The target is an antibiotic biosynthesis monooxygenase family protein from Actinomycetes.

Target sequence: MITLDGFDGALPLPAQLDALDIDQLGGAVTVVNVFVAPEGKKEEVVAAWTLDAKIMQAQQGYVRAQLYSAPGDSPVLVNVAVWESAAALATAINNIEFRQTLARYPDGTISHPQMVQPVAIPGVCGT

Starting nanobody, numbered sequentially along the chain: EVQLVESGGGVVQPGGSLRLSCVASRITDGLFYFAWYRQTPGNQRDWLATIDQEDETYYADSVKGRFTVSRDNAKNTVYLQMNSLRPEDTALYYCRDWFSPYWGQGTLVTVSS

Predicted starting complex, target first:
Amino acid sequence: MITLDGFDGALPLPAQLDALDIDQLGGAVTVVNVFVAPEGKKEEVVAAWTLDAKIMQAQQGYVRAQLYSAPGDSPVLVNVAVWESAAALATAINNIEFRQTLARYPDGTISHPQMVQPVAIPGVCGT
Amino acid sequence: EVQLVESGGGVVQPGGSLRLSCVASRITDGLFYFAWYRQTPGNQRDWLATIDQEDETYYADSVKGRFTVSRDNAKNTVYLQMNSLRPEDTALYYCRDWFSPYWGQGTLVTVSS
């Protein structure tokens, strides 16, 4: 079973969504989810993520996702997914089909999901 | 299909205590992420507390220090211990498994002076 963990000093994604007035949060949101796979199980995590992604692709407000793999022997995978709104994201992760996919991750998988939005810095990023 | 049953509500005087329970039936994978909310007539549900898979807890400022969330995975049950109750805590209280769209009927807490 996968464990969802917050970074030090940060709310995990479900609590982040609960603590905000998400209907007043404007614009698209990005989920950055850092996975740490159990020893020798990185391919199993990719397979489990693939099932998650297929369910999420069908949800209202899904925009796109990219899974990244740290090269070499590192157990790290990073998902970067874009949603049209925080409300769309909350609806998508508040469903039973998505919950059922979380059980398919190998035991000891840790994920660190965070919801973020672009910072626009002229001449640098986000424009 | 996930079903949630809240219980333990009742009438108490200010300064009193209650313990609410939430039993989650038809969840075969155990408790995952549970949260408590409350609602007064004509208002949105307000988030109160969350307990994650590792028993880490998170609280809204309005209840921090007075309310404690806990769980018993063997019984698929989440608890909300409410101490130092105030009249403004009067509401219908709900729990939810965060990764599920289902809501229970709620349990009514009335704090009257």

Every structure and every effect on binding described here is a computational prediction, not a measurement.

## Variant 1: CDR1 and CDR2

The Phe32Glu + Gln53Leu variant appears to have a far lower predicted affinity than the starting design, which serves as the first template. In the template, the binder's Phe32 (CDR1) rests against target Met1, Leu4 and Leu102, while its Gln53 (CDR2) hydrogen-bonds to the backbone of target Ile2 and Leu4. The variant cannot be placed reliably on the target. Glutamate brings a charge to a nonpolar patch and leucine's side chain cannot form hydrogen bonds, so either swap could be responsible.

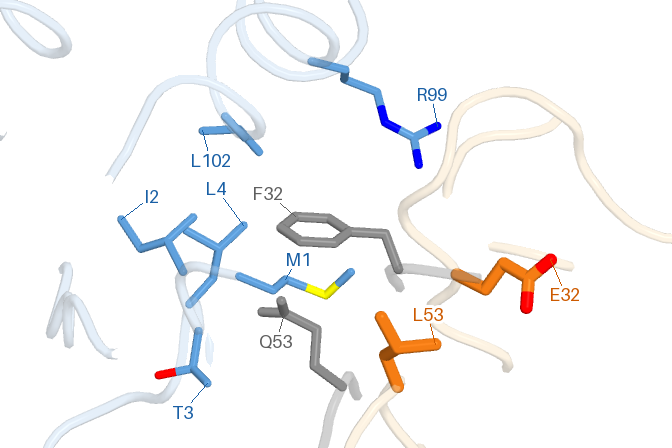
Phe32Glu + Gln53Leu near target Met1, Ile2, Leu4 and Leu102, with old side chains in gray, new ones in orange and target residues in blue. Each close-up shows one of several predicted models, with close polar atoms joined by dashes; the text counts only contacts that most of the models share.

## Variant 2: adjacent CDR3 positions

Against the target, the Ser100Tyr + Pro101Thr form is predicted to perform far worse than the template. Both original CDR3 residues only graze target Asn94, and Pro101 also brushes target Ile96. The variant has no dependable binding geometry, which the loss of such light contacts does not explain. A bulky tyrosine may crowd the loop or alter its shape, but the swaps are not tested separately.

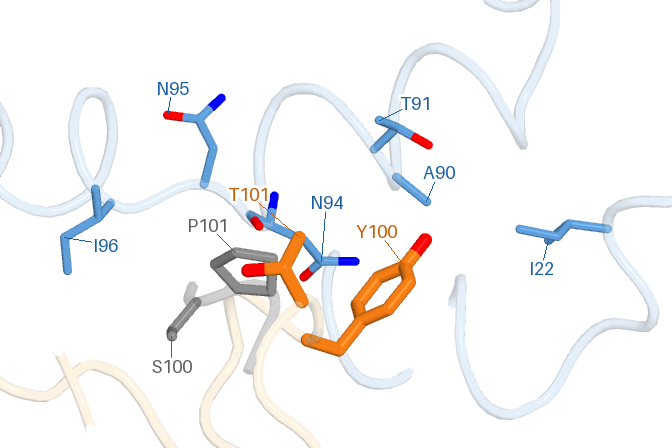
Ser100Tyr + Pro101Thr, overlaid on the earlier design's pose, near target Asn94 and Ile96.

## Variant 3: positions 32 and 53

With Phe32Glu + Gln53Trp, modelled binding gets worse. Glu32 gives up the phenylalanine's nonpolar contacts and makes only glancing contact with target Arg99. Trp53 lies against target Met1 and Leu4 but lacks the glutamine's backbone hydrogen bonds. Elsewhere, binder Glu54 leaves target Thr3, binder Arg96 loses its hydrogen bond to target Asn94, and binder Phe99 leaves target Leu4. The penalty is smaller than in variant 1, perhaps because tryptophan covers some of the surface that Phe32 vacates.

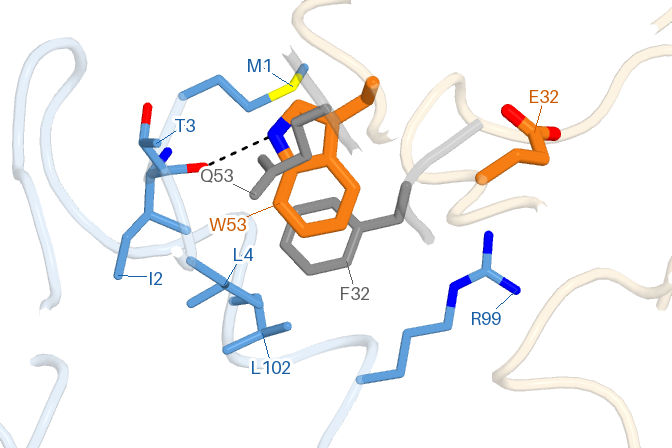
Phe32Glu + Gln53Trp near target Met1, Leu4, Arg99 and Leu102.

## Variant 4: positions 33, 52 and 56

Tyr33Phe + Asp52Ser + Glu56Arg on the binder raises predicted binding above that of the template. In CDR1, Phe33 keeps the tyrosine's contacts with target Leu4, Pro12 and Pro14, although the hydrogen bond to the Leu4 backbone disappears. In CDR2, Asp52 only skims target Leu4, and Ser52 makes no lasting contact. Glu56 likewise has no stable partner, whereas Arg56 lies against target Asp5 and forms a salt bridge with it.

Removing two negative charges and adding a positive one plausibly suits this acidic part of the target, though no single swap can be credited. All three are carried forward in the new template.

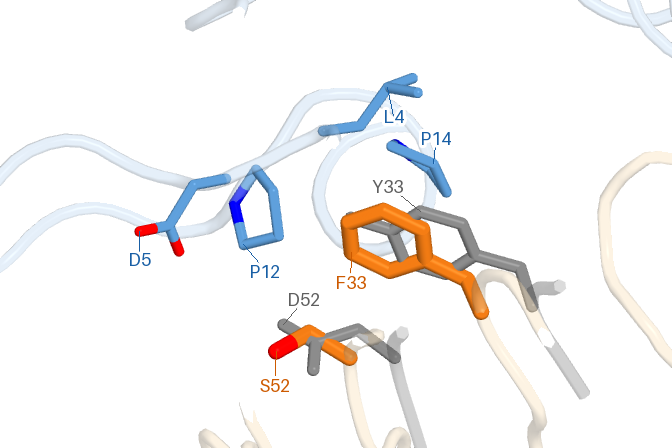
The Tyr33Phe and Asp52Ser swaps near target Leu4, Asp5, Pro12 and Pro14.

## Variant 5: position 58

Under Tyr58Arg, computed affinity drops sharply. The binder's Tyr58, in CDR2, sits against Leu11 and Pro12 in a target loop, and with arginine there the complex has no well-defined arrangement. A flat aromatic ring probably fits these nonpolar residues better than a flexible, charged chain does. Adding positive charge to CDR2 is therefore not favored at every position.

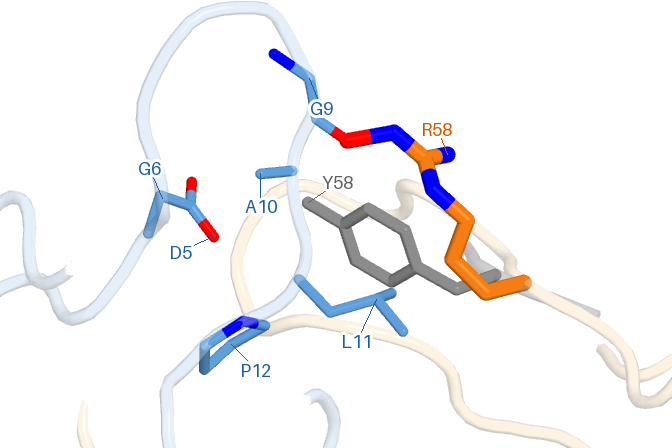
Tyr58Arg near target Asp5, Leu11 and Pro12.

## Variant 6: position 33

Our calculations indicate that Phe33His is roughly neutral toward complex formation. The binder's His33 stays against target Pro12 and Pro14 and exchanges the phenylalanine's nonpolar contact with Leu4 for a hydrogen bond to that residue's backbone. Binder Arg56 also gains a salt bridge with target Asp8. These changes may offset one another, and the site seems to accept rings of differing polarity. The template retains Phe33.

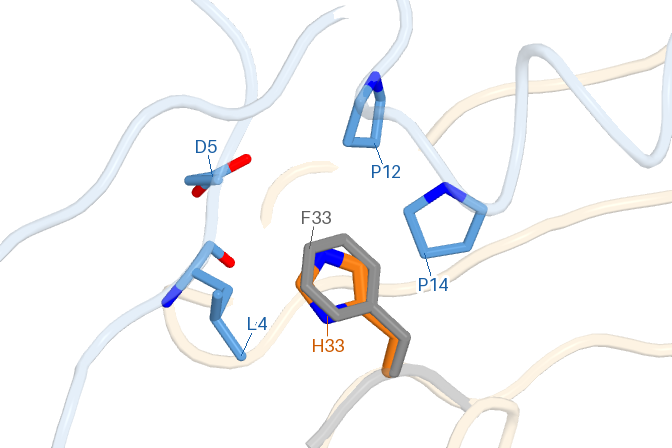
Phe33His near target Leu4, Pro12 and Pro14.

## Variant 7: position 99

The predicted affinity of the Phe99Glu variant appears far lower than that of the template. The binder's Phe99, in CDR3, nestles among target Leu4, Pro14, Ile93, Phe98, Arg99 and Leu102. With glutamate, no credible bound arrangement emerges. The likely cause is the replacement of a large ring by a carboxylate in a mostly hydrophobic pocket, a cost that the nearby target arginine does not seem to repay.

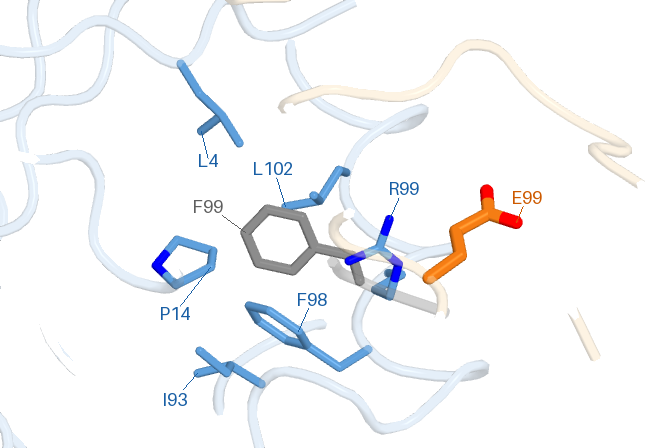
Phe99Glu among target Leu4, Pro14, Ile93, Phe98, Arg99 and Leu102.

## Variant 8: positions 97 and 98

The Asp97Gly + Trp98Tyr form is expected to perform worse against the target than the template. In CDR3, Gly97 loses the aspartate's salt bridge with target Arg99. Trp98 spans target Pro14, Leu17, Asp18, Ala90, Ile93 and Asn94, and hydrogen-bonds to Asp18 and the Pro14 backbone. The smaller Tyr98 reaches only Pro14 and Asp18, keeping the hydrogen bond to the latter.

Binder Phe33 and Ser52 pick up contacts with target Asp5 as Arg56 loses its salt bridge there, and binder Phe99 gains a backbone hydrogen bond to target Asn94. These gains apparently fall short of the losses.

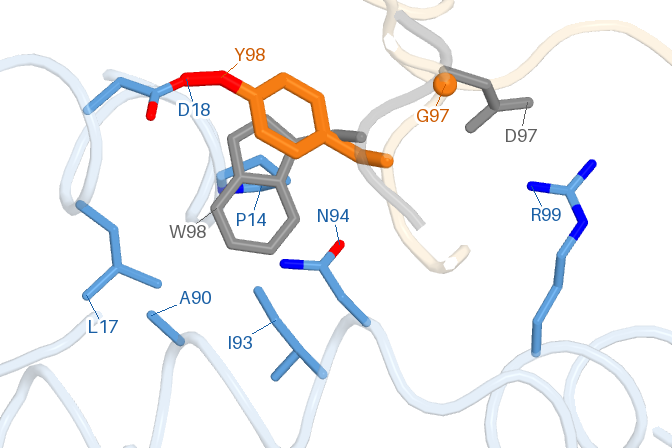
Asp97Gly + Trp98Tyr near target Pro14, Asp18, Ile93, Asn94 and Arg99.

## Variant 9: positions 32 and 100

With Phe32Tyr + Ser100Gly, modelled binding improves. The binder's Tyr32 preserves the ring contacts that Phe32 makes in this template, with target Met1, Leu4, Arg99 and Leu102. Gly100 lightly meets target Ile93, Asn94 and Arg99, where serine brushes only Asn94.

The larger changes occur elsewhere. Binder Tyr102 settles against target Arg99, binder Phe99 trades side-chain contact with that arginine for a backbone hydrogen bond, and binder Arg56 gains a salt bridge with target Asp8. Binder Trp98 loses its contact with target Ala90 and its hydrogen bond to the Pro14 backbone. Glycine may let CDR3 reseat itself, but its effect cannot be separated from the tyrosine's. Both swaps enter the template.

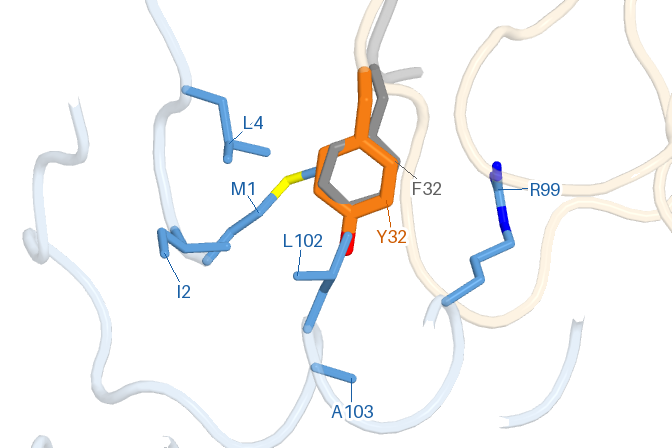
The Phe32Tyr swap near target Met1, Leu4, Arg99 and Leu102.

## Variant 10: position 99 in the updated template

Phe99Glu on the binder sends predicted binding far below that of the updated template. Here the phenylalanine contacts target Leu4, Pro14, Ile93, Phe98 and Leu102, with a backbone hydrogen bond to target Arg99. The glutamate variant again cannot be positioned with any certainty. The same result in a second background strengthens the inference that this pocket needs a hydrophobic occupant.

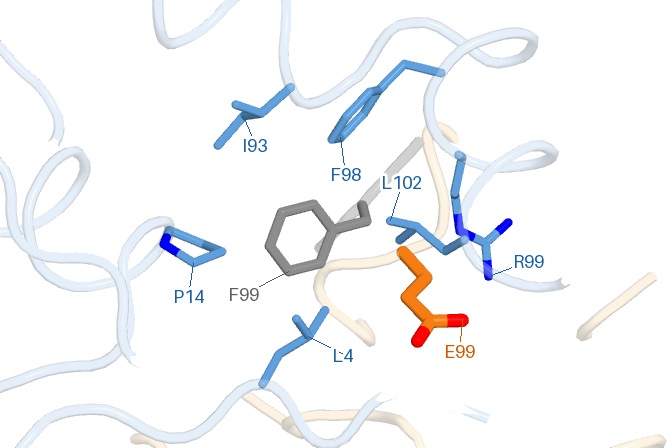
Phe99Glu among target Leu4, Pro14, Ile93, Phe98 and Leu102.

## Variant 11: positions 33 and 96

Under Phe33Leu + Arg96Tyr, computed affinity falls steeply. In the template, the binder's Phe33 covers target Leu4, Pro12 and Pro14, and its Arg96, in CDR3, hydrogen-bonds to target Asn94. The variant yields no trustworthy model of the complex. Leucine lacks the flat ring shared by tyrosine, phenylalanine and histidine, while Tyr96 removes a long, positively charged hydrogen-bond donor. Either change could account for the decline.

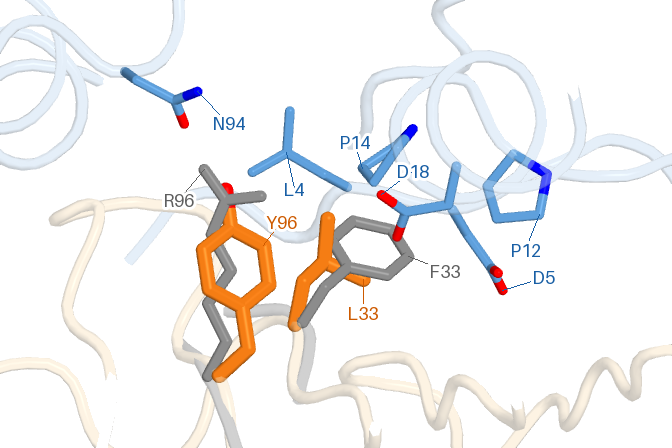
Phe33Leu + Arg96Tyr, overlaid on the earlier design's pose, near target Leu4, Pro12, Pro14 and Asn94.

## Variant 12: position 101

Our calculations indicate that Pro101Asp favors complex formation. Where the CDR3 proline only grazes target Asn94 and Ile96, aspartate sits more firmly against Asn94. Binder Arg96 gains a salt bridge with target Asp18, and binder Phe99 regains side-chain contact with target Arg99 while leaving Ile93.

Asp101 forms no salt bridge of its own with the target, so part of the benefit may come from a shift in the loop. This result also suggests that losing the proline is not in itself what harms variant 2. Asp101 joins the template.

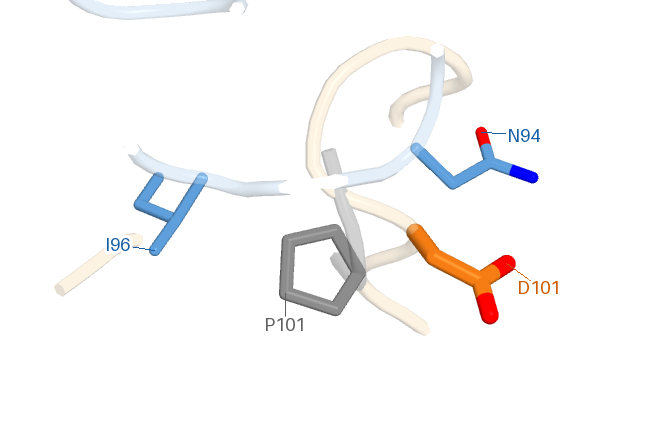
Pro101Asp near target Asn94 and Ile96.

## Variant 13: position 29

The Asp29Tyr variant appears to have a much lower predicted affinity than the template. The binder's Asp29, in CDR1, lies against target Arg99 and forms a salt bridge with it, whereas tyrosine contacts target Met1 and Ala103 instead. Binder Gly30 also loses its backbone hydrogen bond to target Arg99, and binder Tyr32 leaves target Leu4. The charge pair probably holds this stretch of CDR1 in place.

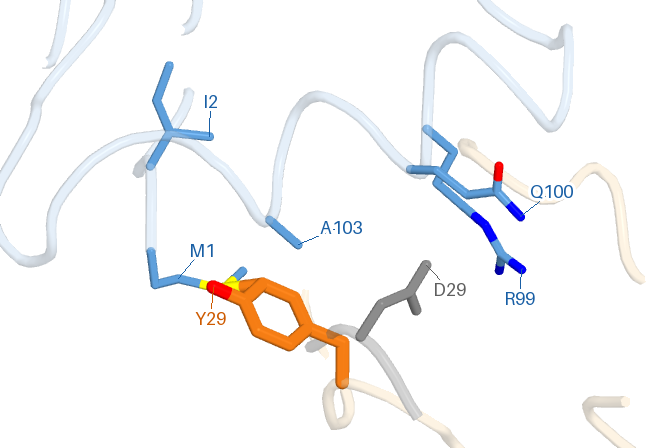
Asp29Tyr near target Met1, Arg99 and Ala103.

## Variant 14: position 98

Against the target, the Trp98Tyr form is predicted to perform far worse than the template. The binder's Tyr98 still touches target Pro14, Asp18, Ile93 and Asn94, but lacks the tryptophan's contact with Leu17 and its hydrogen bond to Asp18. Framework Tyr37 loses its close packing with target Asp18, although binder Gly100 gains a backbone-to-backbone hydrogen bond with target Asn94.

Tyrosine misses target Leu17 both here and in variant 8, where it keeps the hydrogen bond. The larger indole ring therefore seems important for filling the space between the target helices.

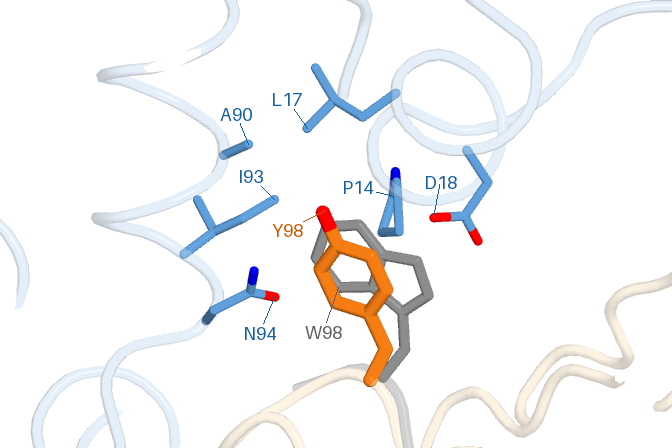
Trp98Tyr near target Pro14, Leu17, Asp18, Ile93 and Asn94.

## Variant 15: positions 29, 54 and 55

With Asp29Tyr + Glu54Gly + Asp55Gly, modelled binding gets much worse. The binder's Tyr29 now leans on target Ile96 and Arg99 but cannot replace the salt bridge. In CDR2, Gly54 loses the glutamate's contact with target Thr3, and position 55 has no persistent contact before or after.

Binder Gln53 loses its contact with target Thr3 and its hydrogen bond to the Leu4 backbone. Binder Tyr32 leaves target Arg99 and gains Ile2, while binder Ser52 and Tyr58 form hydrogen bonds to target Asp5. Asp29Tyr alone already carries a large penalty, so the glycines offer no rescue and their own effect is unclear.

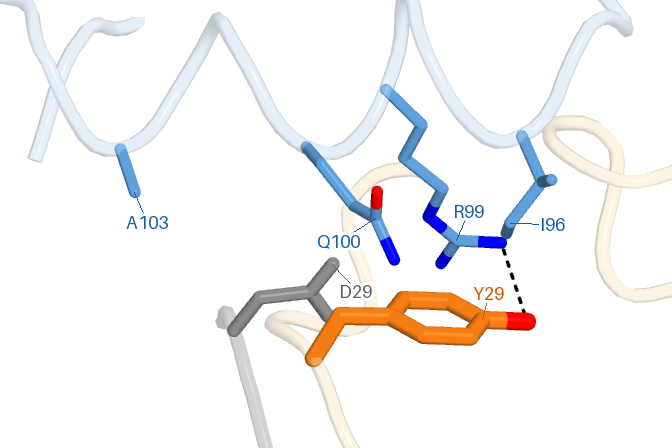
The Asp29Tyr swap near target Ile96, Arg99 and Ala103.

## Variant 16: positions 29, 32 and 53

Asp29Tyr + Tyr32Leu + Gln53Ile on the binder leaves predicted binding far below that of the template. The swaps remove the carboxylate paired with target Arg99, the ring lying on target Met1, Leu4, Arg99 and Leu102, and the amide bonded to the backbone of target Ile2 and Leu4. The variant's placement on the target is too uncertain to assign new contacts. Asp29Tyr may suffice to explain the loss, so the other swaps cannot be judged individually.

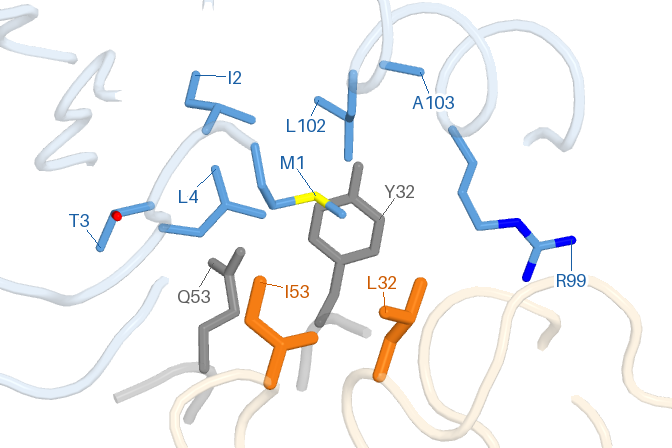
The Tyr32Leu and Gln53Ile swaps near target Met1, Ile2, Leu4, Arg99 and Leu102.

## Resulting design and target preferences

The best design overall is variant 12, which carries Phe32Tyr + Tyr33Phe + Asp52Ser + Glu56Arg + Ser100Gly + Pro101Asp. Its predicted binding is far better than that of the starting nanobody, and its interface is modelled with confidence.

Final sequence: EVQLVESGGGVVQPGGSLRLSCVASRITDGLYFFAWYRQTPGNQRDWLATISQEDRTYYADSVKGRFTVSRDNAKNTVYLQMNSLRPEDTALYYCRDWFGDYWGQGTLVTVSS

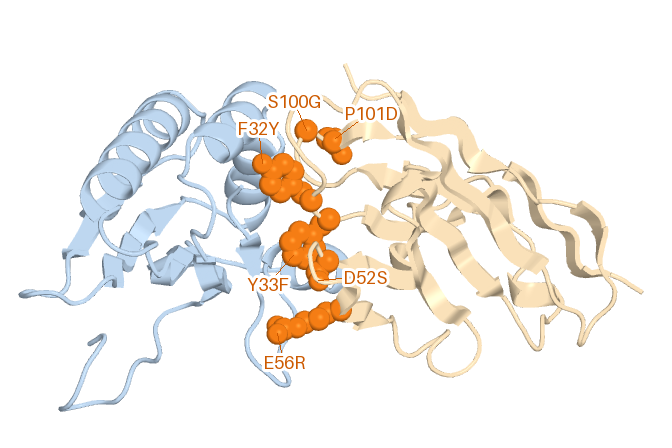
The whole final complex, with the target in pale blue, the binder in pale orange and the side chains that differ from the start as orange spheres.

The predictions favor an aromatic core. Single swaps support the binder's Trp98 between the target helices bearing Leu17 and Ile93, its Phe99 in the pocket formed by target Leu4, Pro14, Phe98 and Leu102, and its Tyr58 on target Leu11 and Pro12. Rings also appear preferred at binder position 32 (tyrosine or phenylalanine) and position 33 (phenylalanine or histidine), although the alternatives without rings are tested only in combination.

Around this core, the predictions favor matched charges and hydrogen bonds. Binder Asp29 and Asp97 pair with target Arg99, binder Arg56 with target Asp5, and binder Arg96 with target Asp18, which also hydrogen-bonds to framework Tyr37. Of these, only Asp29 is tested alone. Binder Gln53 bonds to the target's N-terminal backbone. In CDR3, aspartate is favored over proline at position 101, and the best design has a compact glycine at position 100.

The clearest changes to avoid are glutamate at binder position 99, arginine at 58, and tyrosine in place of Trp98 or Asp29. On these predictions, a binder should keep its rings on the target's nonpolar patches and place charges where an opposite charge can meet them.